# Reading a nanobody interface, one mutation at a time

The target is a short-chain dehydrogenase/reductase from Pentapetalae, possibly a single domain of it.

Target sequence: MWWFERNDLSGFSASSTAEQVTEGIDGSGLTAIVTGASSGIGFETARVLALRGVHVVMAVRNIAAGNEVQGTIIKENPCAKVNAMELDLSSIASVRKFATEFNSSGLPLNILM

Starting nanobody, numbered sequentially along the chain: EVQLVESGGGVVQPGGSLRLSCVASRITLIILQMAWYRQTPGNQRDWLATITLGGSAFYADSVKGRFTVSRDNAKNTVYLQMNSLRPEDTALYYCRDATHDYWGQGTLVTVSS

All structures and effects on binding described here come from computation, and none from experiment.

## CDR3 against the target's strands

Trial 1. What does D101W, in the nanobody's CDR3, do to the starting design?

Result: Computed binding goes down sharply. The binder's D101 lies against K81 on a target strand, where its negative charge may complement the lysine. With the bulky, neutral tryptophan, no reliable pose emerges, so the cause is uncertain. The starting design remains the reference, the best design so far.

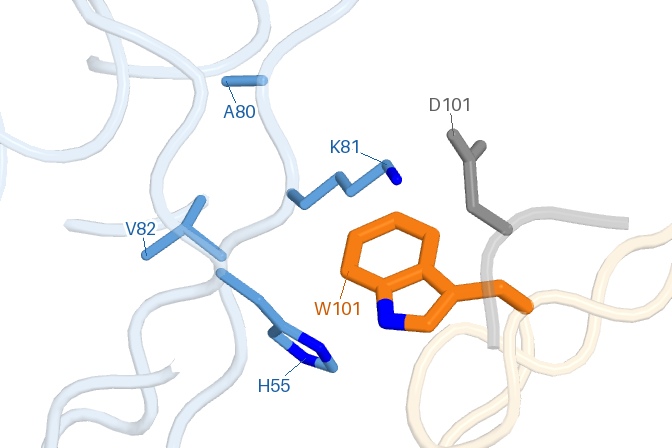
D101W near target H55, A80, K81 and V82, with the old side chain gray, the new one orange and target residues blue. The close-ups each come from a single predicted structure, whose polar contacts are dashed; some don't hold up in repeat predictions, and the text doesn't count them.

Trial 2. How does T99L, also in CDR3, compare with the reference?

Result: Computed binding goes down. The binder's T99 makes a backbone hydrogen bond with target H55 and rests on L107. Leucine might seem a natural partner for L107, but the variant cannot be placed with confidence. The smaller, branched threonine may suit this loop better, and it stays.

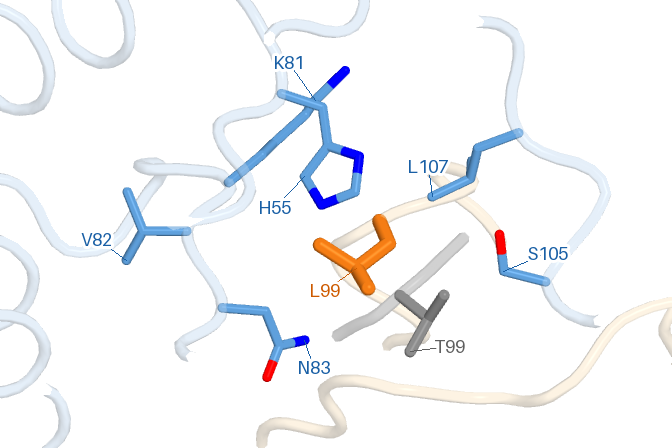
T99L with target H55, K81, N83 and L107.

## CDR1 at a helix end, CDR3 beside the lysine

Trial 3. What follows from L29F in CDR1?

Result: Computed binding goes up, and this variant becomes the reference. The binder's L29 touches target S105 and G106, where a helix runs into a loop. Phenylalanine keeps both and also reaches S104. A flat ring plausibly covers these small residues better than leucine does.

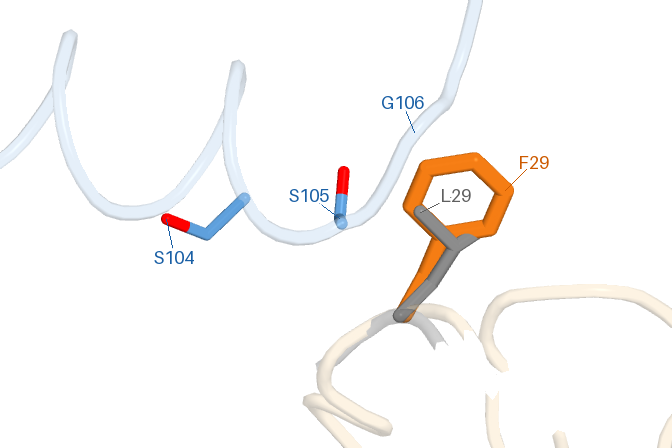
L29F beside target S104, S105 and G106.

Trial 4. What happens with F29I at the same position?

Result: There is a large drop in computed binding. The ring's contacts with target S104 through G106 give way to an uncertain pose. Isoleucine is as hydrophobic as the original leucine but branches next to the backbone, which suggests that shape matters here. F29 is retained.

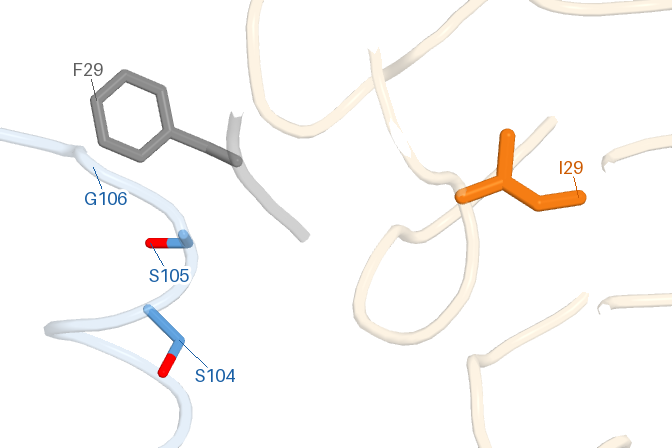
F29I, laid onto the earlier design's pose, with target S104, S105 and G106.

Trial 5. How does the design respond to D101M in CDR3?

Result: Computed binding falls steeply. Methionine replaces the acid next to target K81 with a flexible, uncharged chain, and no dependable pose is found. Losing the charge may matter in this version of the binder, though there are no new contacts to check. D101 stays.

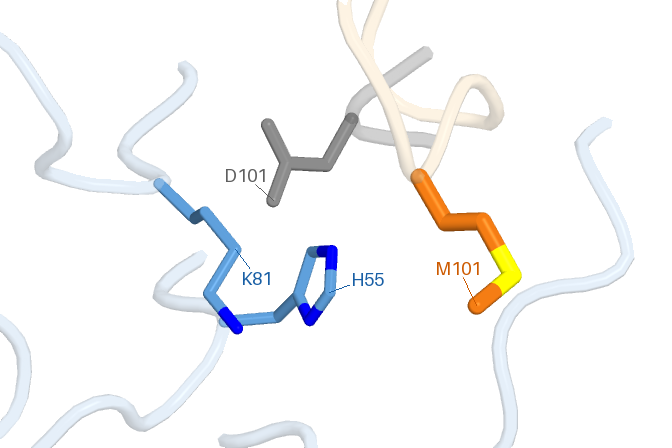
D101M, laid onto the earlier design's pose, with target H55 and K81.

Trial 6. What is the effect of D101E?

Result: Computed binding goes down, though less than with methionine. Glutamate keeps the charge and still lies against target K81, but the binder's R96 loses its hydrogen bonds to the backbone of target C79 and A80. The longer acid may disturb that nearby arginine. The reference is unchanged.

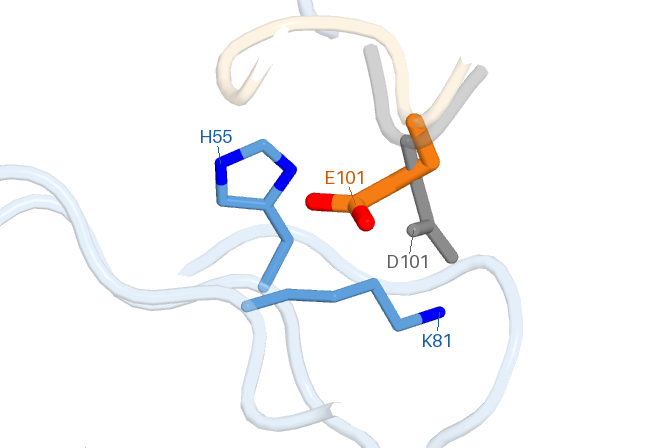
D101E alongside target H55 and K81.

## CDR2 and CDR1 along the target's helices

Trial 7. How does L53F in CDR2 fare?

Result: It takes computed binding down. The binder's L53 only grazes E101 on a target helix, and phenylalanine finds no lasting contact. Elsewhere, binder Q33 loses its hydrogen bond to target A84, and binder W47 leaves target G71. The ring seems to shift the fit without adding anything, so leucine remains.

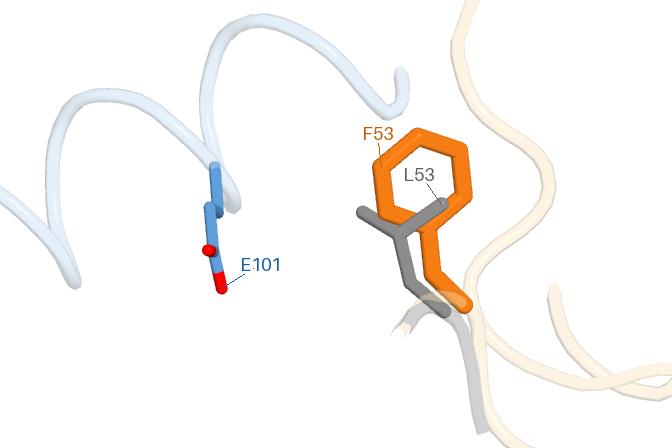
L53F near target E101.

Trial 8. What does Q33K in CDR1 bring?

Result: Computed binding goes down by a wide margin. The binder's Q33 hydrogen-bonds to target Q70 and the A84 backbone while resting on N83. With lysine, the pose becomes uncertain. Its positive charge may be poorly accommodated where a neutral amide fitted. The mutation is dropped.

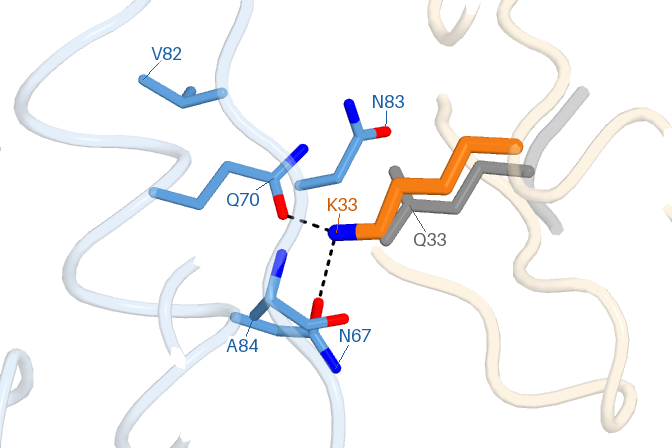
Q33K among target Q70, N83 and A84.

Trial 9. Where does F29Y in CDR1 leave the design?

Result: Computed binding ends up below the reference. Tyrosine holds target S105 but loses S104 and G106, and a new contact between binder H100 and target L107 does not make up the difference. The added hydroxyl may keep the ring from settling as phenylalanine does. F29 stays.

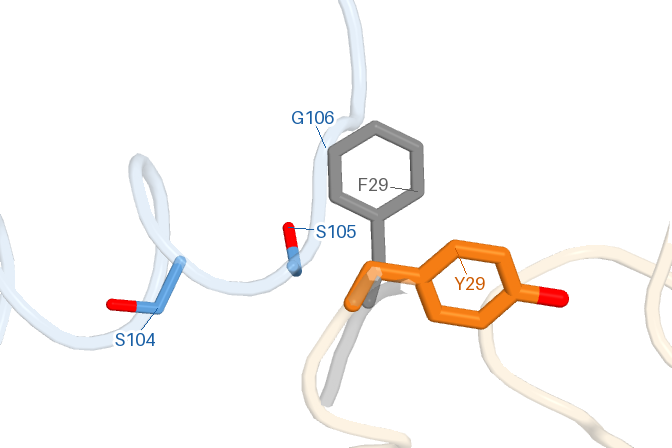
F29Y with target S104, S105 and G106.

## The target's P78 loop and the surface facing CDR1

Trial 10. What is the outcome of R96H in CDR3?

Result: Computed binding declines. The binder's R96 hydrogen-bonds to the backbone of target C79 and A80, whereas histidine, probably too short, makes no stable contact. The framework residue Y37 also loses its hydrogen bond and packing with target P78. Arginine is kept.

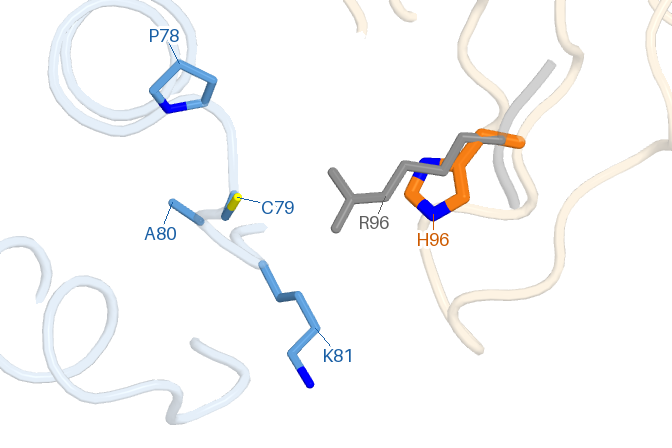
R96H facing target P78, C79, A80 and K81.

Trial 11. What comes of L32V in CDR1?

Result: Computed binding drops a long way. The binder's L32 spans target M85 on a strand and S105 on a helix. Valine loses M85 and only brushes S105, while binder Y37 stops packing against target P78. Leucine's extra length appears necessary to reach the hydrophobic methionine, and L32 remains.

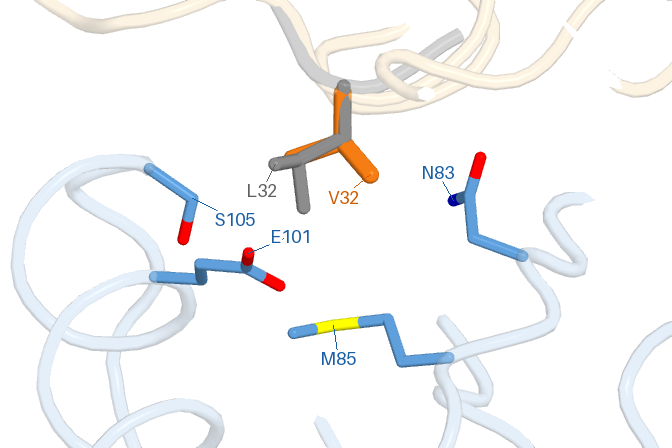
L32V with target M85, E101 and S105.

Trial 12. How does F29W in CDR1 compare?

Result: Down goes computed binding. Like tyrosine, tryptophan keeps only S105 of the target's S104 to G106 stretch, while binder H100 picks up target L107. Both larger rings touch less of this patch, suggesting that phenylalanine is about the size it accepts. The reference keeps F29.

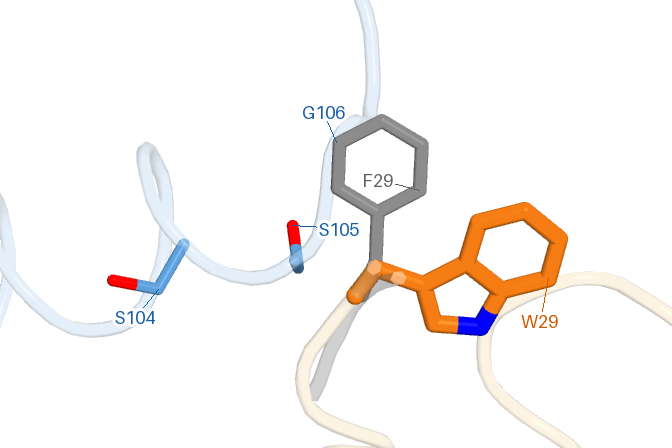
F29W beside target S104, S105 and G106.

Trial 13. What does Q33W in CDR1 do?

Result: Computed binding goes up, making this the reference. Tryptophan gives up glutamine's hydrogen bond to target Q70 but keeps the one to the A84 backbone, and it spreads over V57, N83, A84 and M85 on the target's strands. The indole offers both a hydrogen-bond donor and a broad nonpolar face. That combination apparently outweighs the loss of binder Y37's contacts with target P78 and binder W47's with target G71.

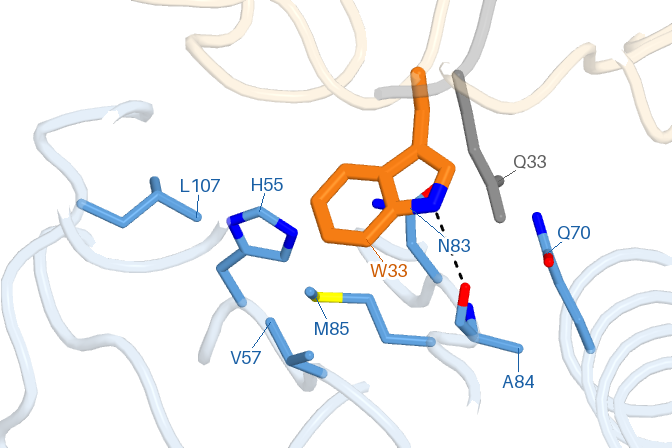
Q33W with target V57, Q70, N83, A84 and M85.

## The CDR loops around the strand face

Trial 14. What is the effect of T50I in CDR2?

Result: Computed binding holds about level. The binder's T50 scarcely meets Q70 on a target helix. The larger isoleucine packs against it, but binder D101 loses touch with target K81. The gain and loss may cancel, and the reference keeps threonine.

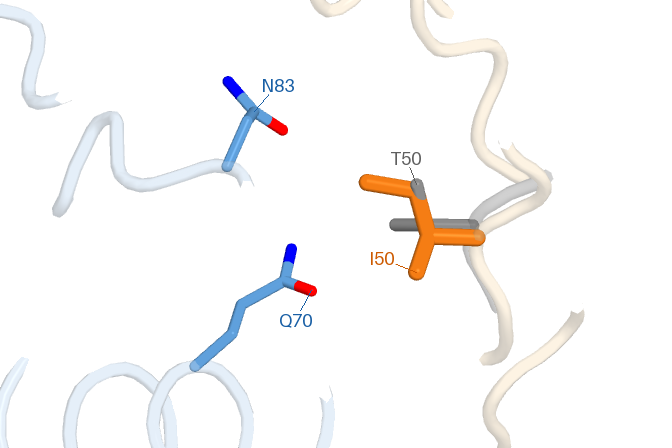
T50I near target Q70 and N83.

Trial 15. How does I30Q in CDR1 turn out?

Result: Computed binding rises, and Q30 joins the reference. Both isoleucine and glutamine pack against target S104 and form a backbone-to-backbone hydrogen bond with it, so the local contacts do not explain the gain. Farther away, binder Y37 and R96 regain hydrogen bonds to the backbone of target P78 and A80, respectively, perhaps through a small shift in the fit.

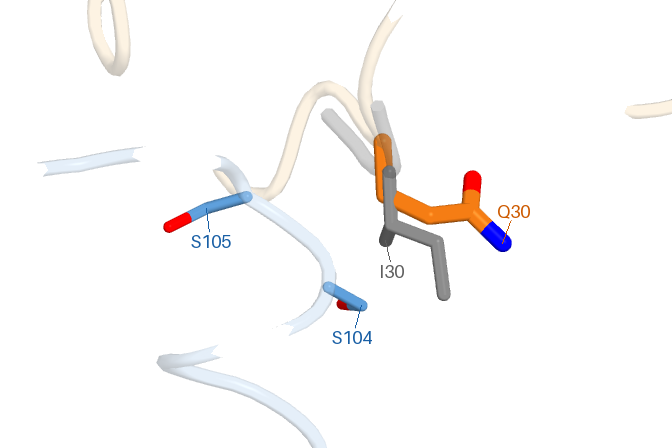
I30Q beside target S104 and S105.

Trial 16. What does D101W in CDR3 do in a reference that carries L29F/I30Q/Q33W?

Result: Computed binding goes up, and the mutation is carried forward. Aspartate touches only target K81, while tryptophan packs against both K81 and H55 and hydrogen-bonds to H55. This seems to outweigh the loss of hydrogen bonds from binder Y37 and R96 to the target backbone at P78 through A80.

The same mutation causes a large drop in trial 1, so an acid is not a fixed requirement here. The CDR1 mutations may seat the binder in a way that accommodates the ring, but no variant shows which of them is responsible.

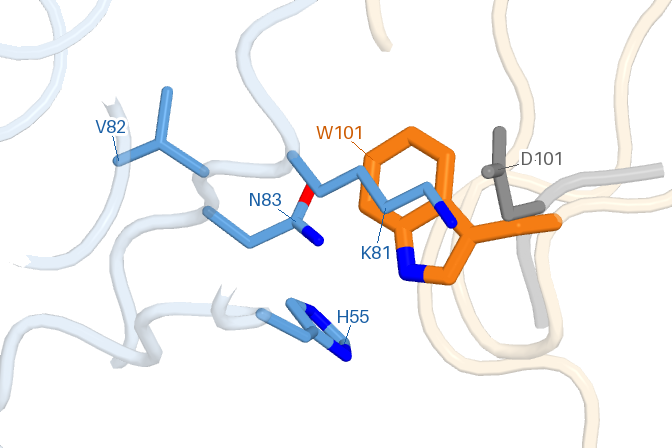
D101W with target H55, K81, V82 and N83.

Trial 17. What happens with L32Y in CDR1?

Result: Computed binding goes down heavily. The binder's L32 sits against target M85, E101 and S105, and the tyrosine variant has no trustworthy pose. Together with the valine result, this suggests a closely fitted site where a shorter chain misses its partners and a large polar ring crowds them. Leucine stays.

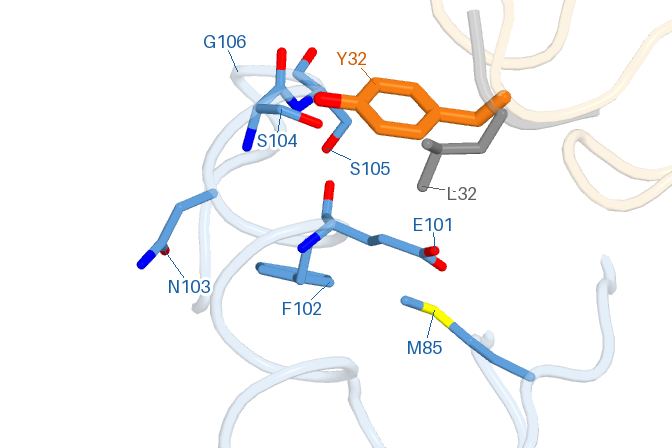
L32Y, laid onto the earlier design's pose, with target M85, E101 and S105.

## What this target wants from a binder

The best design overall is that of trial 16, L29F/I30Q/Q33W/D101W. Its computed binding is far above that of the starting nanobody, and its interface is predicted with confidence.

Final sequence: EVQLVESGGGVVQPGGSLRLSCVASRITFQILWMAWYRQTPGNQRDWLATITLGGSAFYADSVKGRFTVSRDNAKNTVYLQMNSLRPEDTALYYCRDATHWYWGQGTLVTVSS

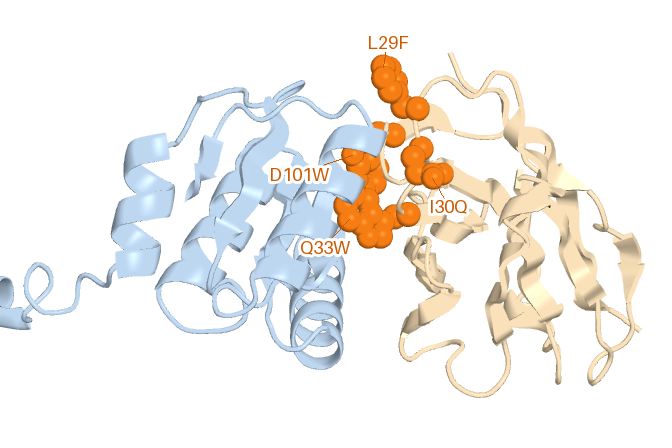
The whole final complex, with the target pale blue, the binder pale orange and the side chains that differ from the start as orange spheres.

The predictions favor an interface carried mainly by CDR1 and CDR3. On the target's strands, they favor broad rings that can also hydrogen-bond. Binder W33 covers target V57, N83 and M85 and bonds to the A84 backbone. Binder W101 engages target H55 and K81, though it helps only in the design with the altered CDR1.

Around the target's helix end, they favor a close match in size. Binder position 29 does best with phenylalanine, which rests on target S105 and G106 in the final model. Position 32 suits leucine, against target M85, E101 and S105. Position 30 prefers glutamine to isoleucine, with the same backbone bond to target S104.

Unchanged residues complete the modelled interface. In CDR3, A98 and H100 hydrogen-bond with target N83 and S105, respectively, and T99 rests on target L107. Binder F58 meets target N67 and Q70, W47 meets target I74, and Q44 meets target P78.

The predictions argue against isoleucine or rings larger than phenylalanine at binder position 29, valine or tyrosine at 32, and lysine at 33. They also disfavor phenylalanine at 53, histidine at 96, leucine at 99, and methionine or glutamate at 101. Most of these were tried only in earlier designs, and D101W shows that a mutation's predicted effect can reverse once the rest of the interface changes.